The target is bifunctional adenosylcobalamin biosynthesis protein from Pseudomonadota, an enzyme that helps build coenzyme B12. The site combines a helical surface of leucine, methionine and phenylalanine side chains with neighbouring loops and several acidic residues.

Target sequence: MKELILGGARSGKSAHAQRRAAASGLPVTVIVTGTAGDAEMAERIAHHRAARPVHWRVVEAPLELAAALRAHAAPGRCLIVDCLTLWLMNVIDGDFEAERRALLEALPGLPGEVLFVANEIGLGIVPLGAETRRFRDEAGRLNQDLAAACERVTFVAAGLPLVLKG

Starting nanobody (VHH): EVQLVESGGGLVQPGGSLRLSCAASGFYLILKTMSWVRQAPGKGLEWVSYINQFGGSTNYADSVKGRFTISRDNSKNTLYLQMNSLRAEDTASYYCARWNTYRNKFDVWGQGTLVTVSS

The two are predicted to dock like this:
């Protein structure tokens, strides 16, 4: 089952994704899309959510997200992608369309549970020029594509989840 | 256009403190990994600190750990470096720089601000 979890900055969307993954009772892998230092942040988030002792593996994939999903998705496992928005910012100046296509093509075949975290940027960003406008527009498009591909879509505001689909 | 402008440098005694600012325009700082990088006179560039996208993590060079703190004020779109317990070896031009993950390099630099630590 694939779920897209959307929210604004500081909305609690990552915490919600962590709670959902912990509640599954499955082994969890967090795919972090930031720079080399973001693995520490993912581990801190996991520690704050000690509802059950679970060894959460962290994998860094700042650029090749589709490849990371294919490599780490498995039956009886849960993946958290944290986050699509950072991944987009990393790849938008390169061959983004190839990476976007690879991601969307991978989704139907992924085994196990997969949770995608993304920012809802259109609600919180005033464009500061062409670069920011392009990023906002592509983030909106990517979120729509992911929402269409995921069985469940949840919007998180002020720490409270609202199910939009599924 | 994308710009970074540093300020807050100056002359300070050993043991003193300074806070550097880096004002960003043309993009939101929260969306990019940002670094402070310094260059001592006659030396090469030395990475000092970074703050990741959305403030997820910070890291520091061993030479400054415990003395320097990187931070960001999103409402002002401004990056800071708080420098405490300054030493003569901290004398350098300090630059803020934007990391481009795809190109694996810094793609936007400020003009720098000079910090001189001297008796």

Nothing was measured in a lab: every structure was predicted, and every effect was judged by computation. Numbering runs sequentially along each chain and follows no antibody scheme. Swapped residues always belong to the nanobody, and the residues they touch belong to the target. Each variant was compared with the parent, the best design up to that point.

The first variant combined F54L in CDR2 with T101V in CDR3. F54 had rested against target L86, and T101 against N90. The pair was predicted to improve binding and became the parent. L54 kept the L86 contact, while V101 added T35 and L63. Replacing a hydroxyl with a methyl plausibly suited these partly nonpolar neighbours, though either swap could have supplied the gain.

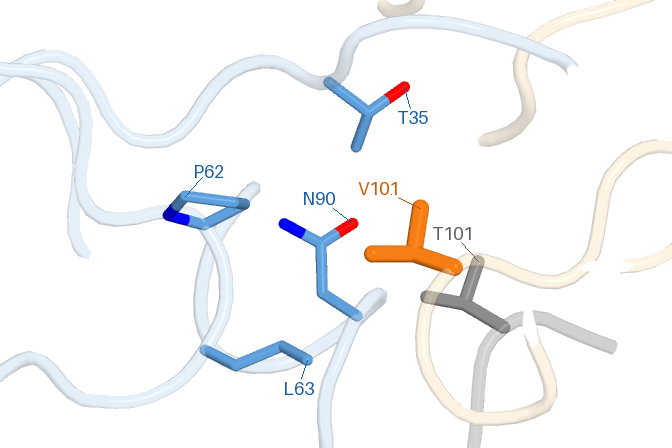
T101V near target T35, P62, L63 and N90, with the old side chain gray, the new one orange and target residues blue. Here and below, any dashes link polar atoms that lie close in one sampled model; a bond that most other predictions lack is treated as absent in the text.

Next, L31H in CDR1 was paired with the reversal V101T. L31 had lain against target M89 and F135, and V101 against T35, L63 and N90. This variant came out behind in the prediction, with no dependable model of the complex. Both swaps added polarity beside oily side chains, a possible cause.

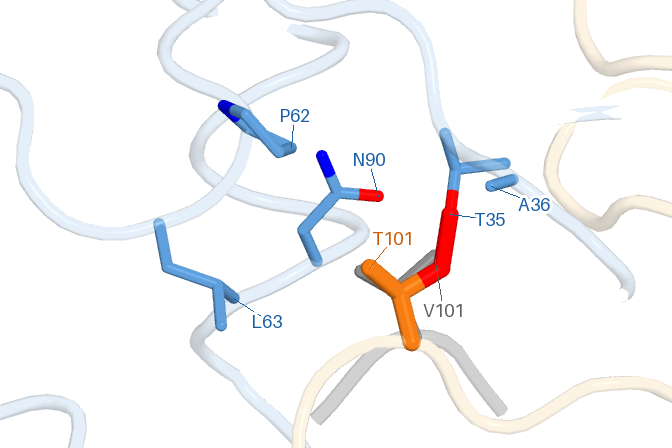
V101T beside target T35, A36, L63 and N90.

N59V changed a CDR2 residue with no consistent contact, and R98S changed a CDR3 arginine that formed a salt bridge with target E131. Together they were expected to reduce affinity. The binding pose was uncertain, but serine cannot supply arginine's charge or reach, making the bridge the likelier loss.

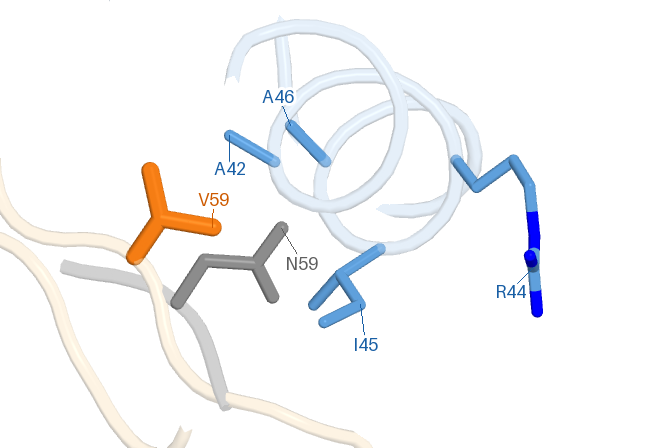
N59V near target R44 and I45.

Two conservative swaps followed, Y28F and R103K. Y28 had nestled among target I125, L128 and T132 and hydrogen-bonded to the V126 backbone, while R103 bonded to the D93 backbone. The prediction was for impaired binding, and the nanobody could not be placed reliably. Losing those bonds is a tentative explanation, since the contacts alone could not show what mattered.

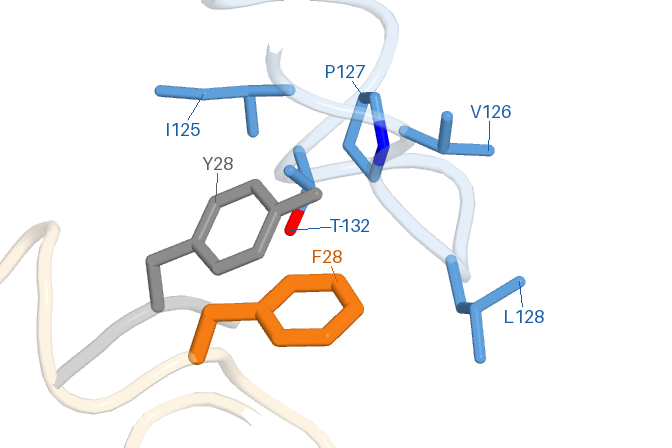
Y28F beside target I125, V126, L128 and T132.

G26A and T33S both altered CDR1, where G26 had grazed target L128, E131 and T132, and T33 had hydrogen-bonded to T35. Predicted binding was essentially unchanged, so the parent stayed. A26 made a backbone hydrogen bond to T132 while S33 only brushed T35, perhaps an even trade.

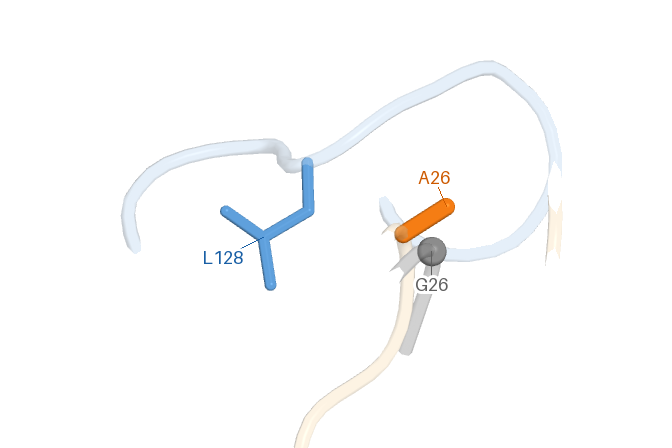
G26A next to target L128.

In CDR3, W99K replaced a residue with no lasting contact, and Y102W replaced one lying against target L63 and G94. This variant came out ahead in the prediction and was carried forward. K99 found no regular partner, and V101 lost its L63 contact, but W102 spread across L63, V91, G94, D95 and E99. The larger ring probably covered this patch better, although lysine's charge may also have suited the acidic surroundings.

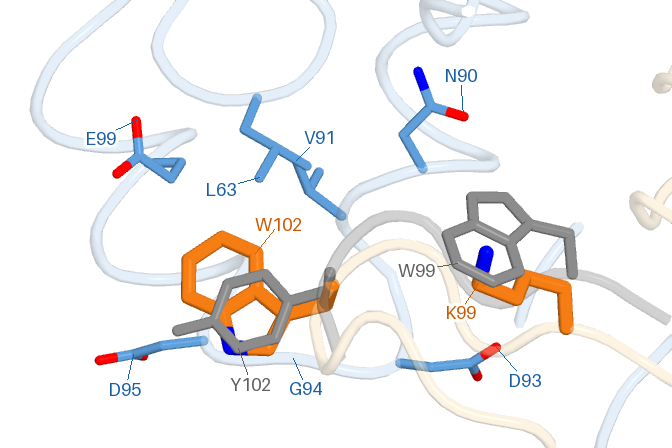
Y102W and W99K near target L63, V91, G94, D95 and E99.

G26L, L54D and R103L were tried together. G26 had skimmed target L128 and T132, L54 had sat against L86 and M89, and R103 had only grazed D93. The trio was predicted to impair binding. L26 gained nothing, L103 left D93, and D54 kept L86 but lost M89. A carboxylate on that hydrophobic surface was a likely cost.

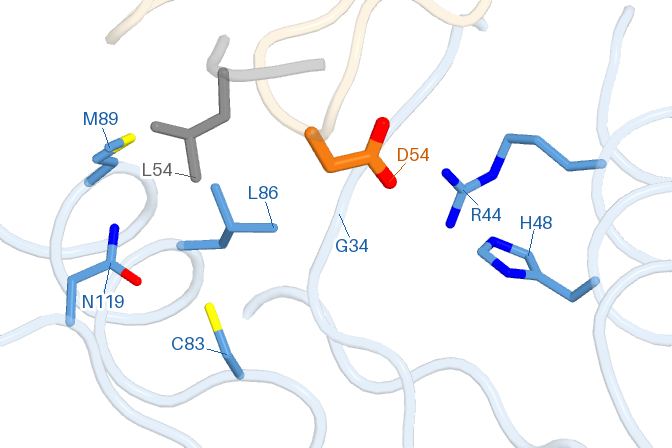
L54D near target L86, M89 and N119.

T33D and N100T changed residues in faint contact with target T35 and D93, respectively. Expected affinity fell sharply, and no trustworthy pose emerged. Such light contacts explain little, though an added negative charge may have been unwelcome near the target's acidic loops.

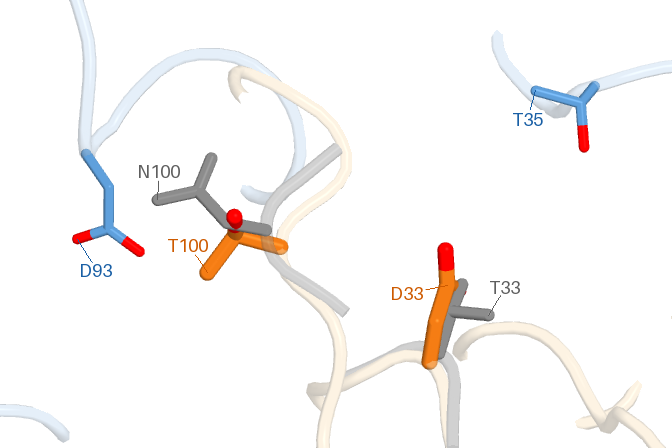
T33D and N100T with target T35 and D93.

Then came G55E and N59F in CDR2. G55 had no stable partner, and N59 in this parent lay against target A39. The variant came out level in the prediction and was not kept. E55 remained unengaged, while F59 reached I45. The nanobody also shifted, and its Y28 exchanged I125, V126 and L128 for P127 and E131, so gains and losses may have cancelled.

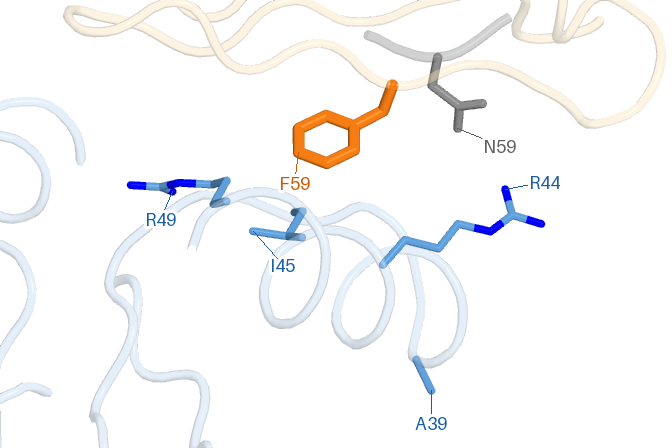
N59F near target A39, R44, I45 and R49.

Y28G, L31G and L54F formed the next variant. Y28 had contacted target I125, V126, L128 and T132, L31 had met F135, and L54 had met L86 and M89. These swaps were predicted to impair binding severely, leaving the pose unresolved. Two glycines may have removed too much nonpolar surface and loosened CDR1, and the bulkier F54 may have contributed.

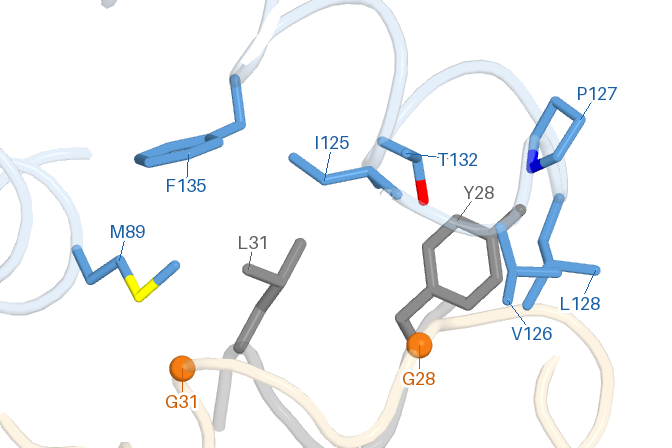
Y28G and L31G near target M89, I125, L128, T132 and F135.

Y28A addressed the same tyrosine, with its hydrogen bond to the target V126 backbone, and T33I replaced a residue just brushing T35. The pair was expected to enhance affinity and became the parent. I33 pressed against T35, and the A28 backbone bonded to T132. Elsewhere, nanobody F27 made a backbone-to-backbone hydrogen bond with target L128, nanobody L31 reached I125, and framework N77 met L128. The tyrosine was therefore dispensable here, perhaps because alanine let CDR1 settle closer without glycine's flexibility.

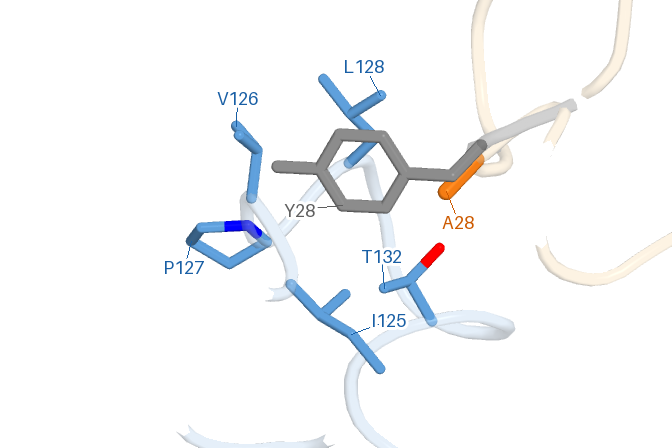
Y28A beside target I125, V126, L128 and T132.

Y50F changed a CDR2 residue resting on target A36, while R98G changed the salt-bridge partner of E131. The prediction put this variant behind. F50 touched both T35 and A36, but G98 made no persistent contact, and the pose moved, breaking CDR1's backbone bonds to L128 and T132. The arginine may have been holding the nanobody in register.

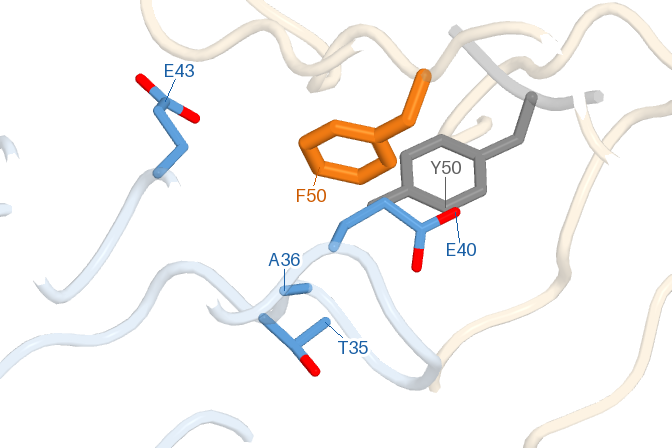
Y50F near target T35 and A36.

F27R was combined with L54M. F27 had bonded to target L128 through its backbone, and L54 had leaned on M89. A large drop in affinity was predicted. M54 reached T85, L86 and M89, yet R27 only skimmed L128 through E131, and the shifted nanobody lost its A28 bond to T132. Phenylalanine may have supported the shape of CDR1, and more contacts at position 54 did not rescue the variant.

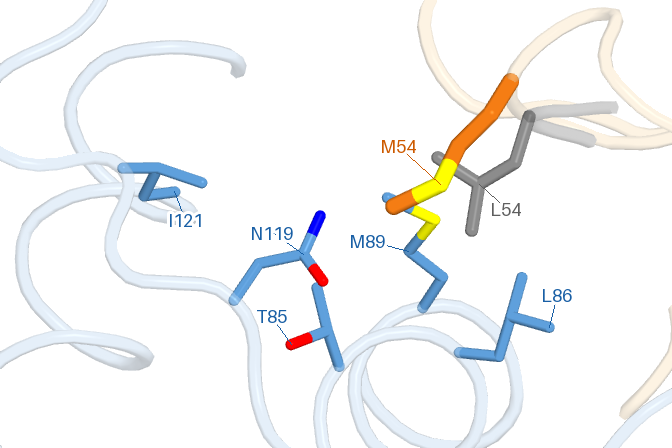
L54M among target T85, L86, M89 and N119.

F27L, L31E and R98Y touched three contact points: the backbone bond to target L128, the hydrophobic contact with M89, I125 and F135, and the bridge to E131. This variant fell far behind in the prediction and had no credible pose. A glutamate on an oily patch and the loss of a charge pair were both plausible causes.

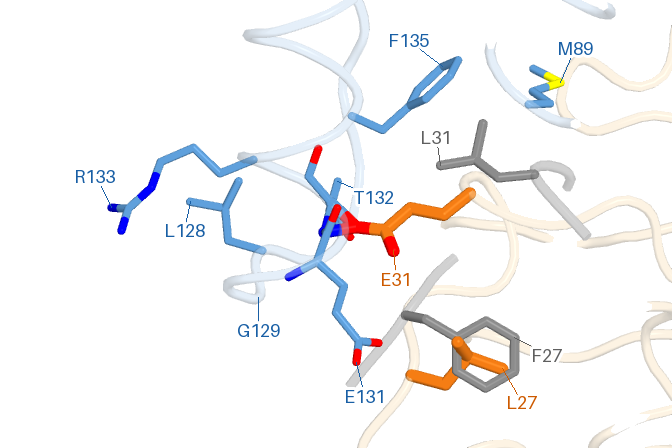
L31E and F27L near target M89, L128, E131 and F135.

Another variant carried Y50L, G55E and R103Y. Y50 had touched target A36, G55 had no regular contact, and R103 had grazed D93. The combination was predicted to improve binding and was adopted. L50 had no consistent partner, E55 brushed A9 and R10, Y103 still only grazed D93, and nanobody L31 lost I125. These contacts did not explain the gain.

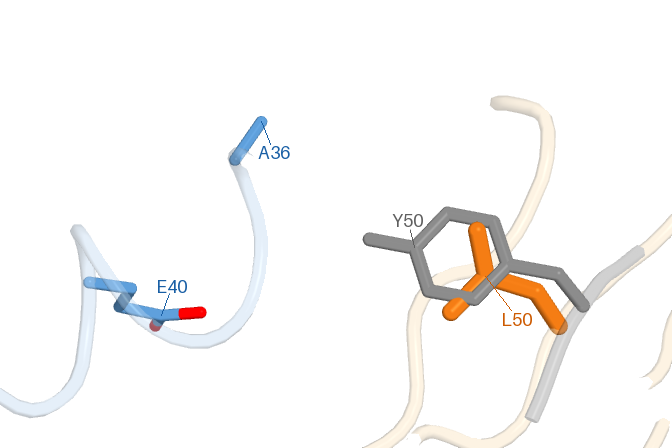
Y50L near target A36 and E40.

S57I was paired with N59F. S57 had lightly touched target D38, and N59 had skirted G37 and E40. Expected to enhance affinity, this variant became the parent. I57 lay against I45 and H48, and F59 against A36, M41, R44 and I45. Nanobody I33 and L50 also reached A36, and framework W47 reached M41. N59F had brought no net gain in its earlier setting, so it may have needed I57 or the intervening swaps to form a continuous hydrophobic face against this helix.

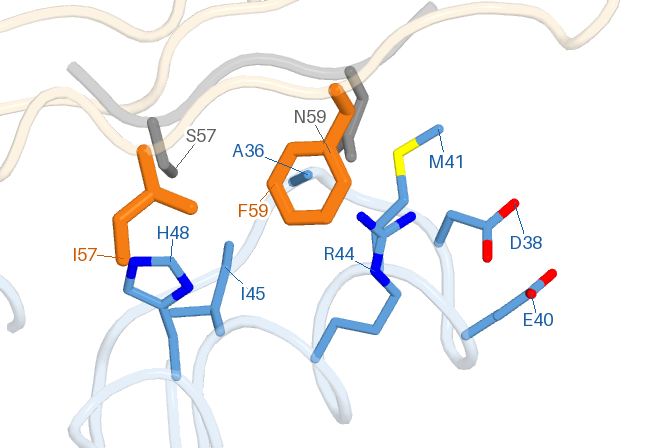
N59F and S57I beside target A36, M41, R44, I45 and H48.

L54F was then combined with R98Q. L54 had contacted target L86, M89 and N119, and R98 still bridged to E131. The pair was expected to reduce affinity greatly. F54 traded L86 for A9, neutral Q98 held no partner, and nanobody L31 lost M89. The missing bridge and a poorer fit for the ring could both have contributed.

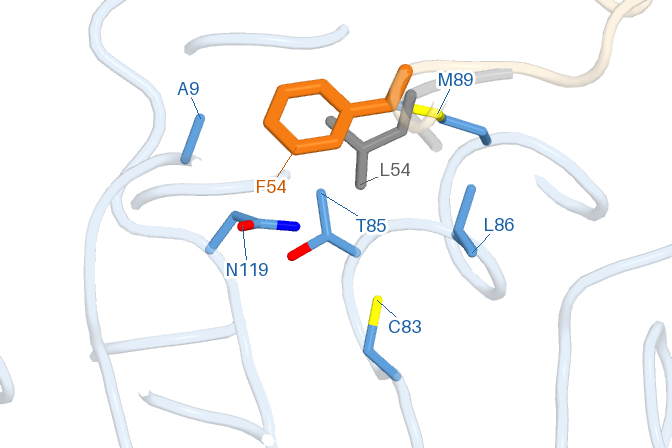
L54F among target A9, L86, M89 and N119.

The best design overall was the variant that added S57I and N59F. It came out far ahead of the start in the prediction, with a confidently modelled interface, and also carried Y28A, T33I, Y50L, F54L, G55E, W99K, T101V, Y102W and R103Y.

Its sequence: EVQLVESGGGLVQPGGSLRLSCAASGFALILKIMSWVRQAPGKGLEWVSLINQLEGITFYADSVKGRFTISRDNSKNTLYLQMNSLRAEDTASYYCARKNVWYNKFDVWGQGTLVTVSS

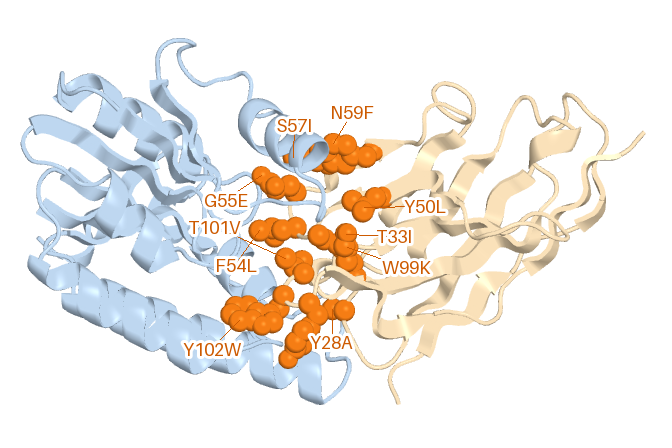
The whole final complex, with the target pale blue, the nanobody pale orange and side chains that differ from the start as orange spheres.

For this target, the predictions favor broad hydrophobic contact held in place by a few polar links, although swaps always came in groups and individual roles remain inferences. Nanobody L31 and L54 supply medium aliphatic side chains for the target patch of L86, M89 and F135. Nanobody I57 and F59 cover the helix bearing target M41, I45 and H48. Branched nonpolar residues at positions 33 and 101 suit target T35, and a large aromatic at 102 suits the surface around target L63 and V91.

Among the polar links, nanobody R98 pairing with target E131 had the most consistent support, since every variant lacking it came out behind. In the final model, nanobody K32 and E55 also formed salt bridges with target D93 and R49, and nanobody Q53 hydrogen-bonded to target N90. Keeping F27 beside a small alanine at 28 appeared to let the CDR1 backbone bond to target L128 and T132.

The predictions argue against replacing nanobody R98 or F27, putting polar residues or glycine at 31, placing aspartate at 33 or 54, and exchanging L54 for phenylalanine or methionine.